The starting design was a 121-residue nanobody modelled against the mycobilin-producing heme oxygenase of Actinomycetota.

Target: MSVVKINVLTVPQEQRETLEKRFASRAHAVESSDGFEWFELLRPVEGTDDYLVYTRWRDEASFQAWMEGPMKAAHQGGGGGPEGGERPKPAASGSTVWSFEVVQQTGPAGA

Starting binder: QVQLQESGGGLVQPGGSLRLSCAASGFTFSENNMYWVRQAPEKGLEWVSTIYKLRSRPYYADSVKGRFTVSRDNAKNTLYLQMNSLKPEDAAQYYCAKREEGYFFPATYYRGQGTQVTVSS

Predicted structure:
């Protein structure tokens, strides 16, 4: 069954435009992945201060395959944090991922 | 200083069983989703299993469903993989992993040195 993965981003106010520009320049990469179904970048208005990067996938395996494709193993145990990697400075100051199964889905009438 | 140490690999015959363990330290284990991945010679990394911190239910690659069982013991900071009915195609270096999130998911994950599983025919 379809799964939803939401990257919940803590974004300082002064970095919001930067974040949105970076997503606009990258949106096309994920949409070609096998099992990809939907993407939305949601700007908070009320209820939370966090941005939500909403994605929907055919199944957990399709999401995990996509994560493995662009992802590198960062390092091995027995040392400090991720081995040798410097990450580009992100516009978000924090992130976490929420994971869901889609148990009900309804479109417009006649969909 | 995330540390992940896999153990429990070895040589088994087809149809045999192994139980892998992963000792974790340097992070709050109970607040992290945990993963098993594997790599066979000359192949890329293959996702095997996910166990979420919420523990709703584990997820498995189709190739191992019904044969492998992932579990975690948050009191011991330990992740397990029970592997039954092993096949030659299961032979690989097995890694436990946690992920570090980036805003263009996923950015990177952290893994140990791995433990070798060999299935002789």
């Amino acid at each position: 069954m379809s799964v939803v993965k939401i990257n919940v981003l803590t974004v300082p106010q002064e970095q919001r435009e930067t974040l949105e520009k970076r997503f606009a320049s990258r949106a096309h990469a994920v949409e070609s992945s096998d099992g990809f179904e939907w993407f939305e970048l949601l700007r908070p208005v009320e209820g939370t201060d966090d941005y939500l990067v909403y994605t929907r996938w055919r199944d957990e395996a399709s999401f995990q395959a996509w994560m493995e494709g662009p992802m590198k193993a960062a390092h091995q145990g027995g040392g400090g944090g991720p081995e040798g990697g410097e990450r580009p400075k992100p516009a978000a100051s924090g992130s976490t991922v929420w994971s869901f199964e889609v148990v009900q889905q309804t479109g417009p009438a006649g969909a | 200083q995330v540390q992940l140490q896999e153990s429990g690999g070895g040589l088994v015959q087809p149809g045999g069983s192994l139980r892998l363990s992963c000792a974790a330290s340097g992070f709050t284990f109970s607040e992290n989703n945990m993963y098993w991945v594997r790599q066979a010679p000359e192949k890329g990394l293959e996702w095997v299993s996910t166990i979420y911190k919420l523990r709703s239910r584990p997820y498995y690659a189709d190739s191992v469903k019904g044969r492998f069982t992932v579990s975690r013991d948050n009191a011991k900071n330990t992740l397990y993989l029970q592997m039954n009915s092993l096949k030659p195609e299961d032979a690989a270096q097995y890694y436990c992993a946690k992920r570090e999130e980036g805003y263009f998911f996923p950015a990177t994950y952290y893994r140990g040195q791995g433990t070798q599983v060999t299935v002789s025919s």

Nothing was measured in a lab: both the structures and the outcomes were computed. Numbering runs sequentially along each chain, not by an antibody scheme.

The binder's CDR3 laid Y103, F104, F105 and P106 across the target's strands and helices. From CDR2, Y52 hydrogen-bonded to target K5 and E60, while R57 and Y59 met target E101. Framework W47 rested on the target helix bearing Q64.

## Variant 1: R99I and F105W

R99 hydrogen-bonded to target Q64 and touched M67; F105 lay against target N7, T55, W66 and V97. The variant was predicted to associate less readily than the incumbent, the best design so far, and was dropped. No reliable pose emerged to show which change mattered.

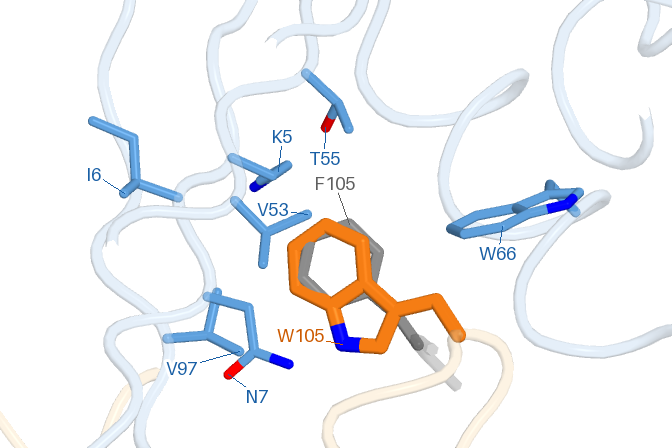
F105W, old side chain gray and new orange, with target residues including N7, W66 and V97 in blue. Each close-up shows one of several predicted models, with close polar atoms joined by dashes; some don't hold up in repeat predictions, and the text doesn't count them.

## Variant 2: R99K and Y109L

In CDR3, R99 contacted target Q64 and M67, and Y109 touched target M71. Binding was expected to stay about level, so the incumbent remained. Lysine kept the Q64 hydrogen bond and leucine still reached M71, apparently adequate substitutes.

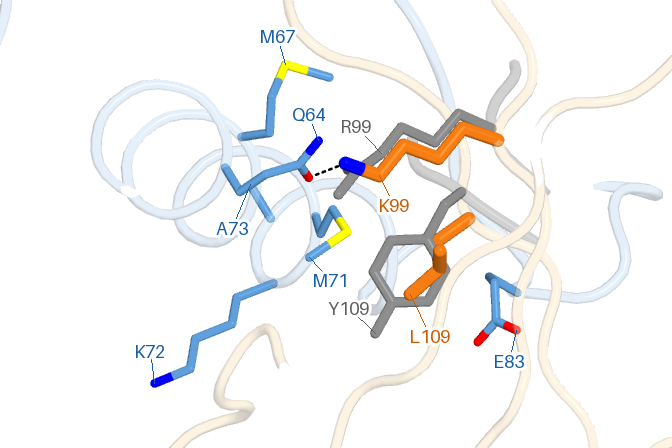
R99K and Y109L near target Q64, M67 and M71.

## Variant 3: Y59F

Y59 leaned on target E60 and E101, hydrogen-bonding to the latter. As modelled, the variant engaged the target about as strongly as the incumbent and was not adopted. Phenylalanine still touched both glutamates, suggesting the hydroxyl was dispensable.

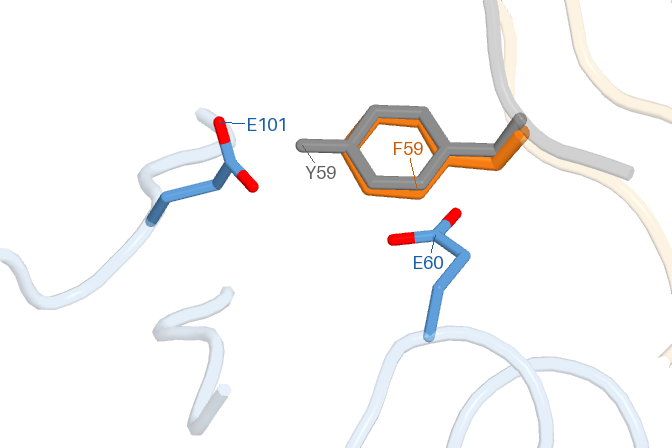
Y59F beside target E60 and E101.

## Variant 4: Y59K and T108Q

Y59 sat against the two target glutamates, while CDR3's T108 grazed target M71. The pair made predicted binding much weaker and was discarded. No dependable pose resulted; losing the ring may have outweighed lysine's complementary charge, but neither change was tested alone.

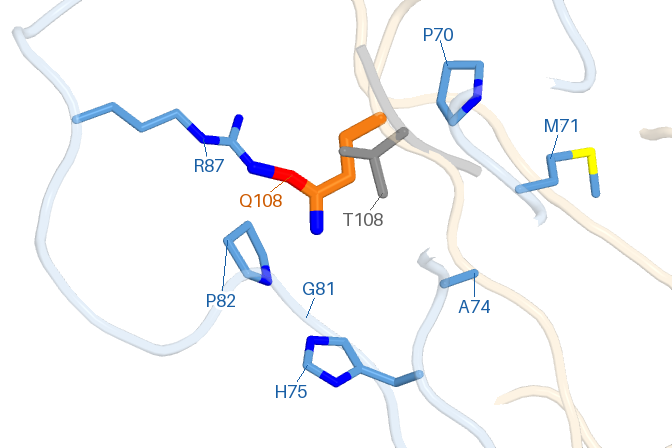
T108Q with target P70, M71 and H75.

## Variant 5: Y52P and G102A

Y52 bonded to target K5 and E60, and the backbone of CDR3's G102 to target N7. The variant showed greatly reduced predicted binding and was rejected. Its pose was uncertain, but proline cannot replace tyrosine's hydrogen bonds, and both changes restrict the backbone.

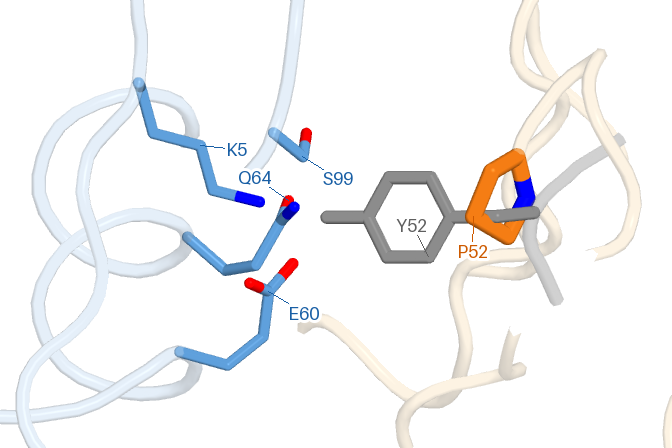
Y52P near target K5, E60 and S99.

## Variant 6: Y52D

Besides its hydrogen bonds, Y52 packed against target E60 and S99. This variant was predicted to associate far less readily, leaving the incumbent in place. It could not be placed confidently. Aspartate removes the ring and would bring negative charge near E60, both plausible costs.

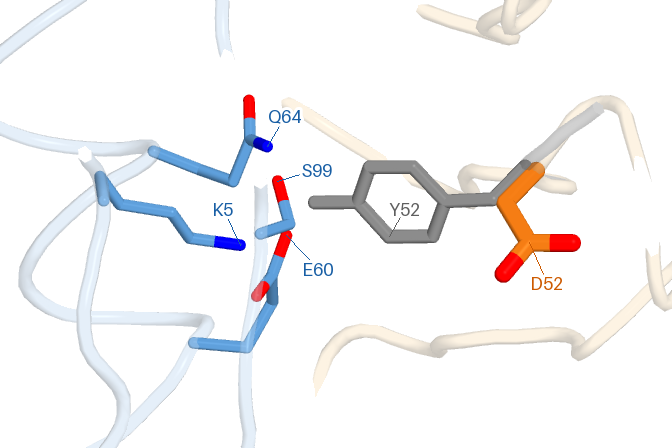
Y52D laid onto the earlier pose, with target K5, E60 and S99.

## Variant 7: Y59L and F105W

Y59 contacted target E60 and E101, and F105 the target patch around W66 and V97. Binding was expected to decrease, and neither change was kept. Again there was no trustworthy pose. Tryptophan may be too bulky here, though it was never isolated.

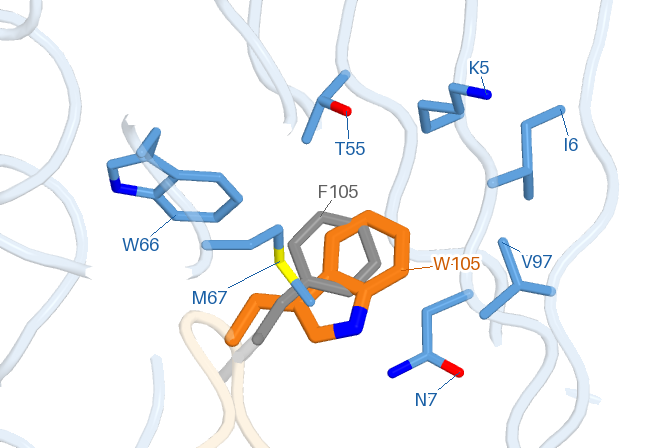
F105W among target N7, T55, W66 and V97.

## Variant 8: S56G and P106Y

CDR2's S56 had no consistent contact, while P106 touched target W66, M67 and P70. The modelled variant engaged the target more strongly and became the incumbent.

In a shifted pose, Y106 met target F63, M67 and V97, and binder F104 gained target F39, although binder D62 approached the like-charged target D59. The larger ring probably suited this hydrophobic surface, but G56, still without a partner, could have helped through loop flexibility.

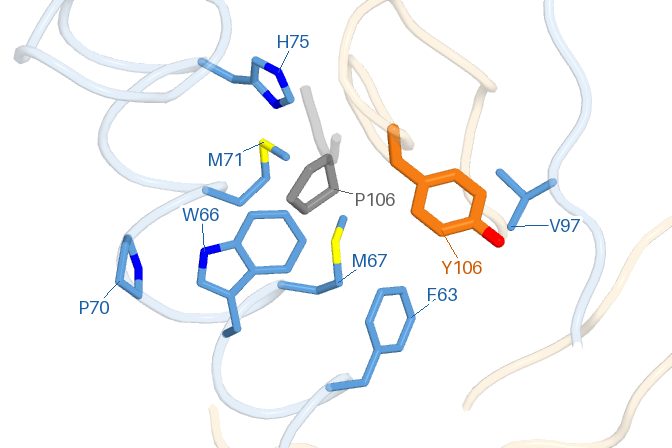
P106Y with target F63, W66, M67 and V97.

## Variant 9: R57N and F104L

R57 formed a salt bridge with target E101; F104 nestled among target F23, F39, V53, W66 and M71. Together the changes made predicted binding weaker and were dropped. N57 had no lasting contact and L104 retained only F23, so either loss could have been responsible.

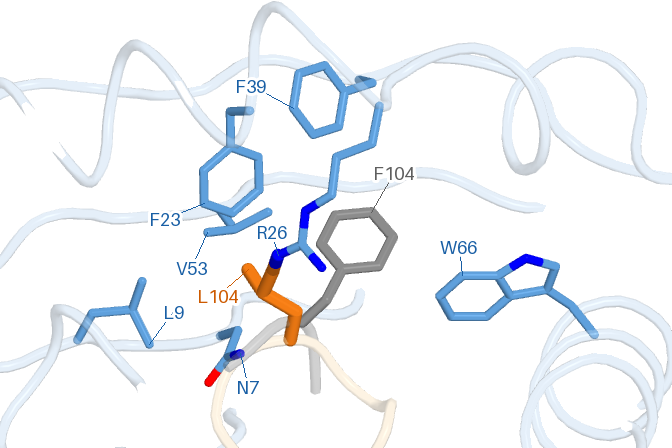
F104L among target F23, F39, V53 and W66.

## Variant 10: Y109S

Y109 now rested against target K72. The variant showed improved predicted binding and took over as incumbent. Serine only brushed target G77, so the contacts did not explain the gain; perhaps less bulk let CDR3 settle more easily.

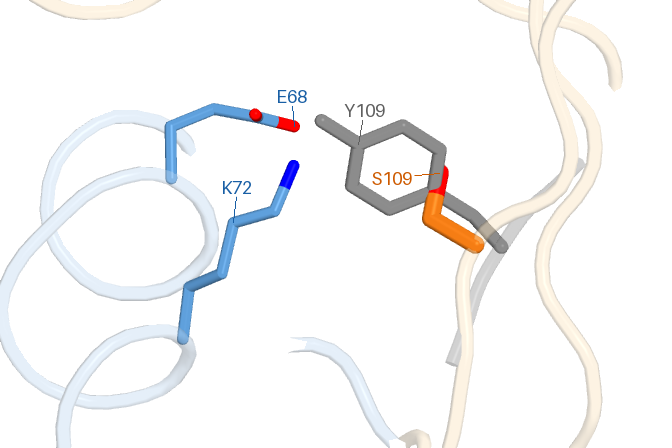
Y109S near target E68 and K72.

## Variant 11: F105P

F105 touched target K5, I6, N7, V53, T55, W66 and V97. The variant was predicted to associate less readily and was set aside. The binder shifted, proline kept only W66, and binder F104 lost target F23 and M71. The ring probably helped seat the loop.

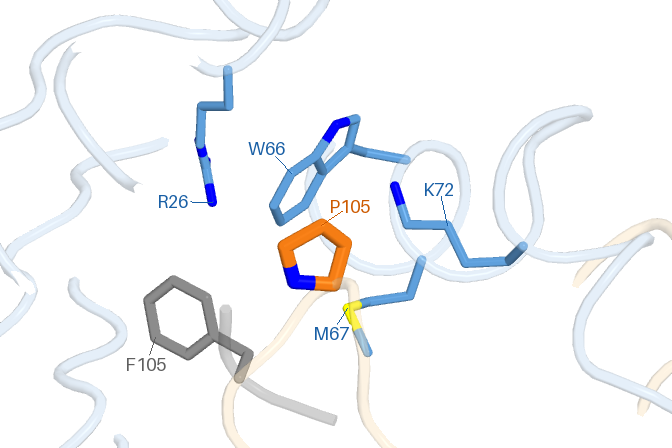
F105P with target R26, W66 and M67, the old binder laid onto the new pose.

## Variant 12: Y52E and T108Q

Y52 still bonded to target K5 and E60, while T108 skimmed target G77. Binding was expected to fall sharply, so the incumbent stood. The pose moved, E52 had no stable contact, Q108 grazed target P82, and binder Y59 lost its bond to target E101. Given Y52D, removing the tyrosine was the likelier cause.

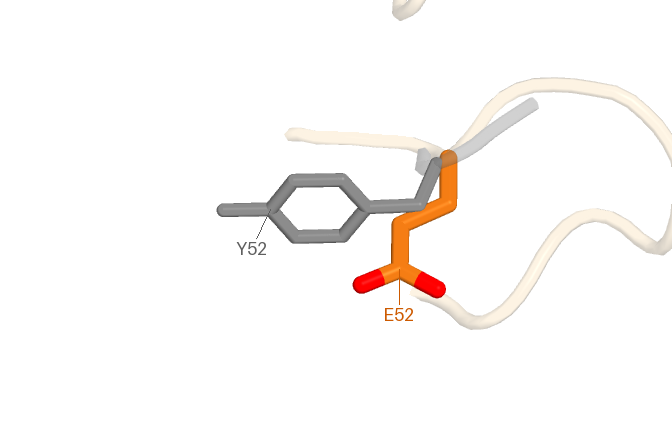
Y52E, the old binder laid onto the new pose, with no target residue close enough to draw.

## Variant 13: T50I and L54I

In CDR2, T50 hydrogen-bonded to target Q64, and L54 had no regular partner. The modelled variant engaged the target more strongly, and both changes were carried forward.

I50 only brushed target E60 and Q64, and I54 remained unengaged. Elsewhere, binder E101 gained target V97, and binder Y106 traded target M67 for M71. With no obvious local explanation, the benefit may have been indirect.

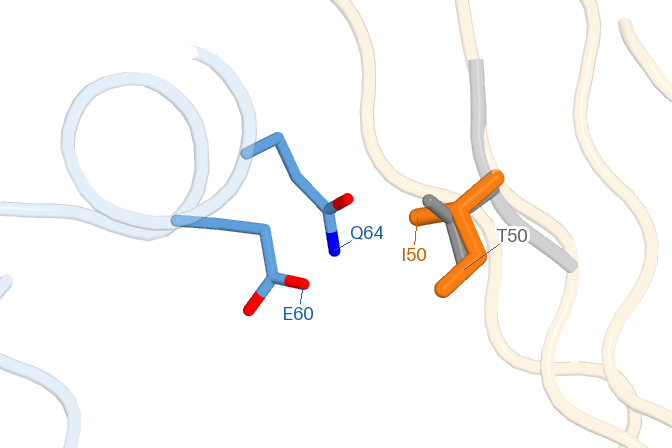
T50I beside target E60 and Q64.

## Variant 14: R99N and A107Y

R99 now had a salt bridge to target E68 alongside its Q64 and M67 contacts; CDR3's A107 grazed target M71. The changes made predicted binding weaker and were not kept. In an altered pose, Y107 lay against M67 and bonded to its backbone, but N99 scarcely reached M67 and M71. Losing arginine's reach and charge may have outweighed that gain.

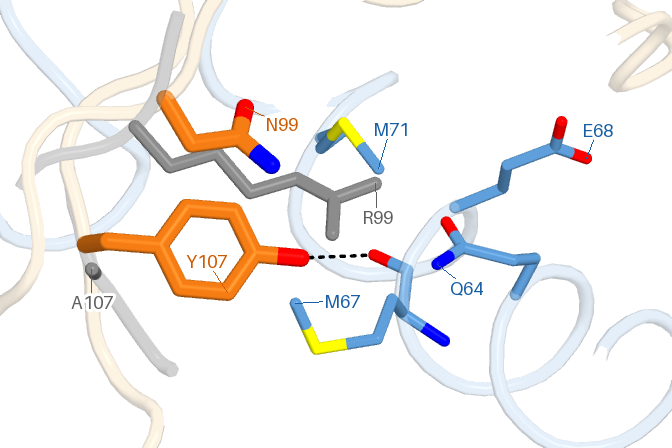
R99N and A107Y with target Q64, M67, E68 and M71.

## Variant 15: Y106G and A107P

Y106 leaned on target M71, which A107 touched lightly. The variant showed reduced predicted binding and was discarded. The binder moved, with G106 skimming target Q76 and P107 meeting target K72. Binder R99 lost its bond to target Q64, and binder Y103 left target R22. Ring loss or altered backbone geometry could have unsettled the loop.

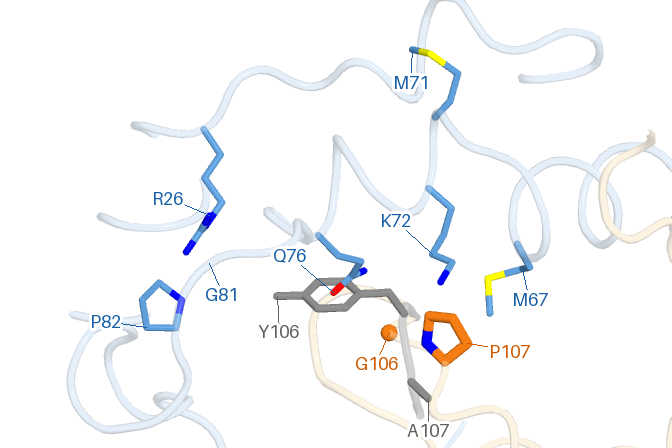
Y106G and A107P near target M71, K72 and Q76.

## Variant 16: I50F and Y103N

I50 brushed target E60 and Q64. Y103 lay against target L19, R22, A91 and A92, with a backbone bond to N7. The variant was predicted to associate far less readily and was rejected.

After a pose shift, F50 touched Q64, and N103 bonded to target N7 and S95, while binder G102 lost its N7 bond. The new polar contacts may not have replaced tyrosine's packing, though F50's bulk could also have contributed.

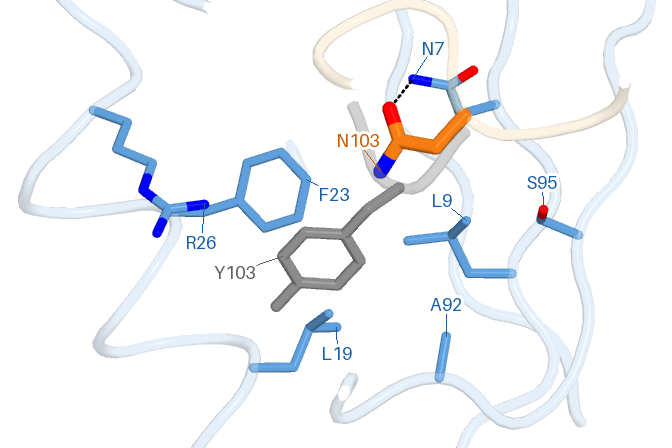
Y103N among target N7, L9, L19 and S95.

## Variant 17: F105H and T108R

F105 spanned the target's strands and its helix residues F63, W66 and M67; T108 had no persistent contact. Binding was expected to stay roughly level, and the incumbent was retained.

In a shifted pose, H105 touched W66 and M67 and bonded to the W66 backbone, while R108 found no steady partner. Binder F104 picked up target N7 and F63, perhaps compensating for the smaller ring.

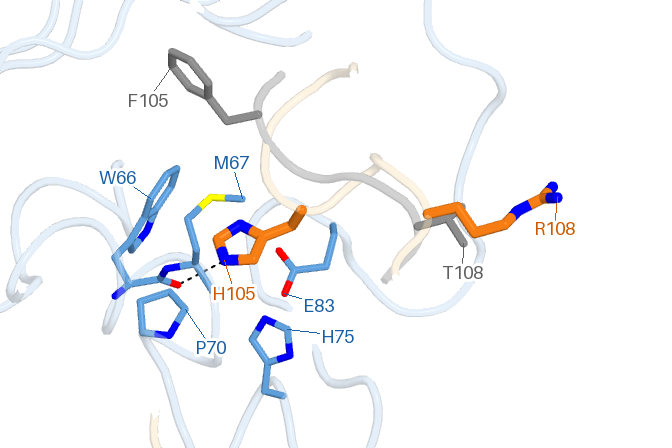
F105H and T108R with target W66, M67 and P70, the old binder laid onto the new pose.

## The resulting design

Variant 13 was the overall best, carrying T50I, L54I, S56G, P106Y and Y109S. Its predicted binding was far better than the starting design's, with moderate confidence in the modelled interface.

Final binder: QVQLQESGGGLVQPGGSLRLSCAASGFTFSENNMYWVRQAPEKGLEWVSIIYKIRGRPYYADSVKGRFTVSRDNAKNTLYLQMNSLKPEDAAQYYCAKREEGYFFYATSYRGQGTQVTVSS

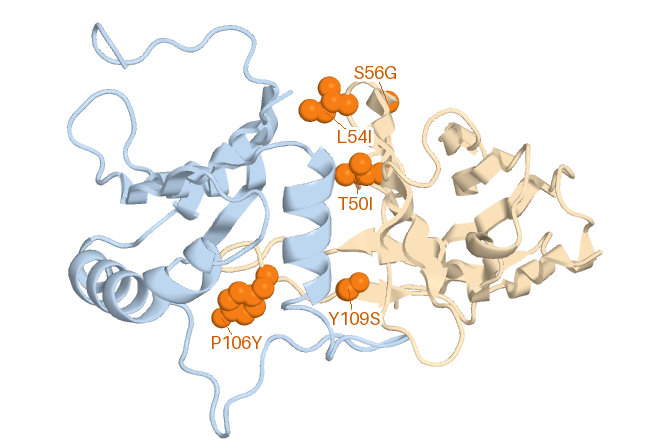
The final complex, target pale blue and binder pale orange, with side chains that differ from the start as orange spheres.

The predictions favor an aromatic CDR3 across binder positions 103 to 106, with G102's backbone bonding to the target's strands. Position 105 appears to want a medium-sized ring: phenylalanine served, histidine was tolerated in a paired change, and proline and both tryptophan variants fared worse. They also favor serine over tyrosine at 109 and, judging from paired changes, a long positive side chain at 99 facing target Q64 and E68.

In CDR2, they favor tyrosine at 52, an aromatic ring at 59 with the hydroxyl optional, and probably arginine at 57 opposite target E101. They argue against stripping the rings from positions 103 to 106 and, most clearly, against replacing Y52 with an acidic residue.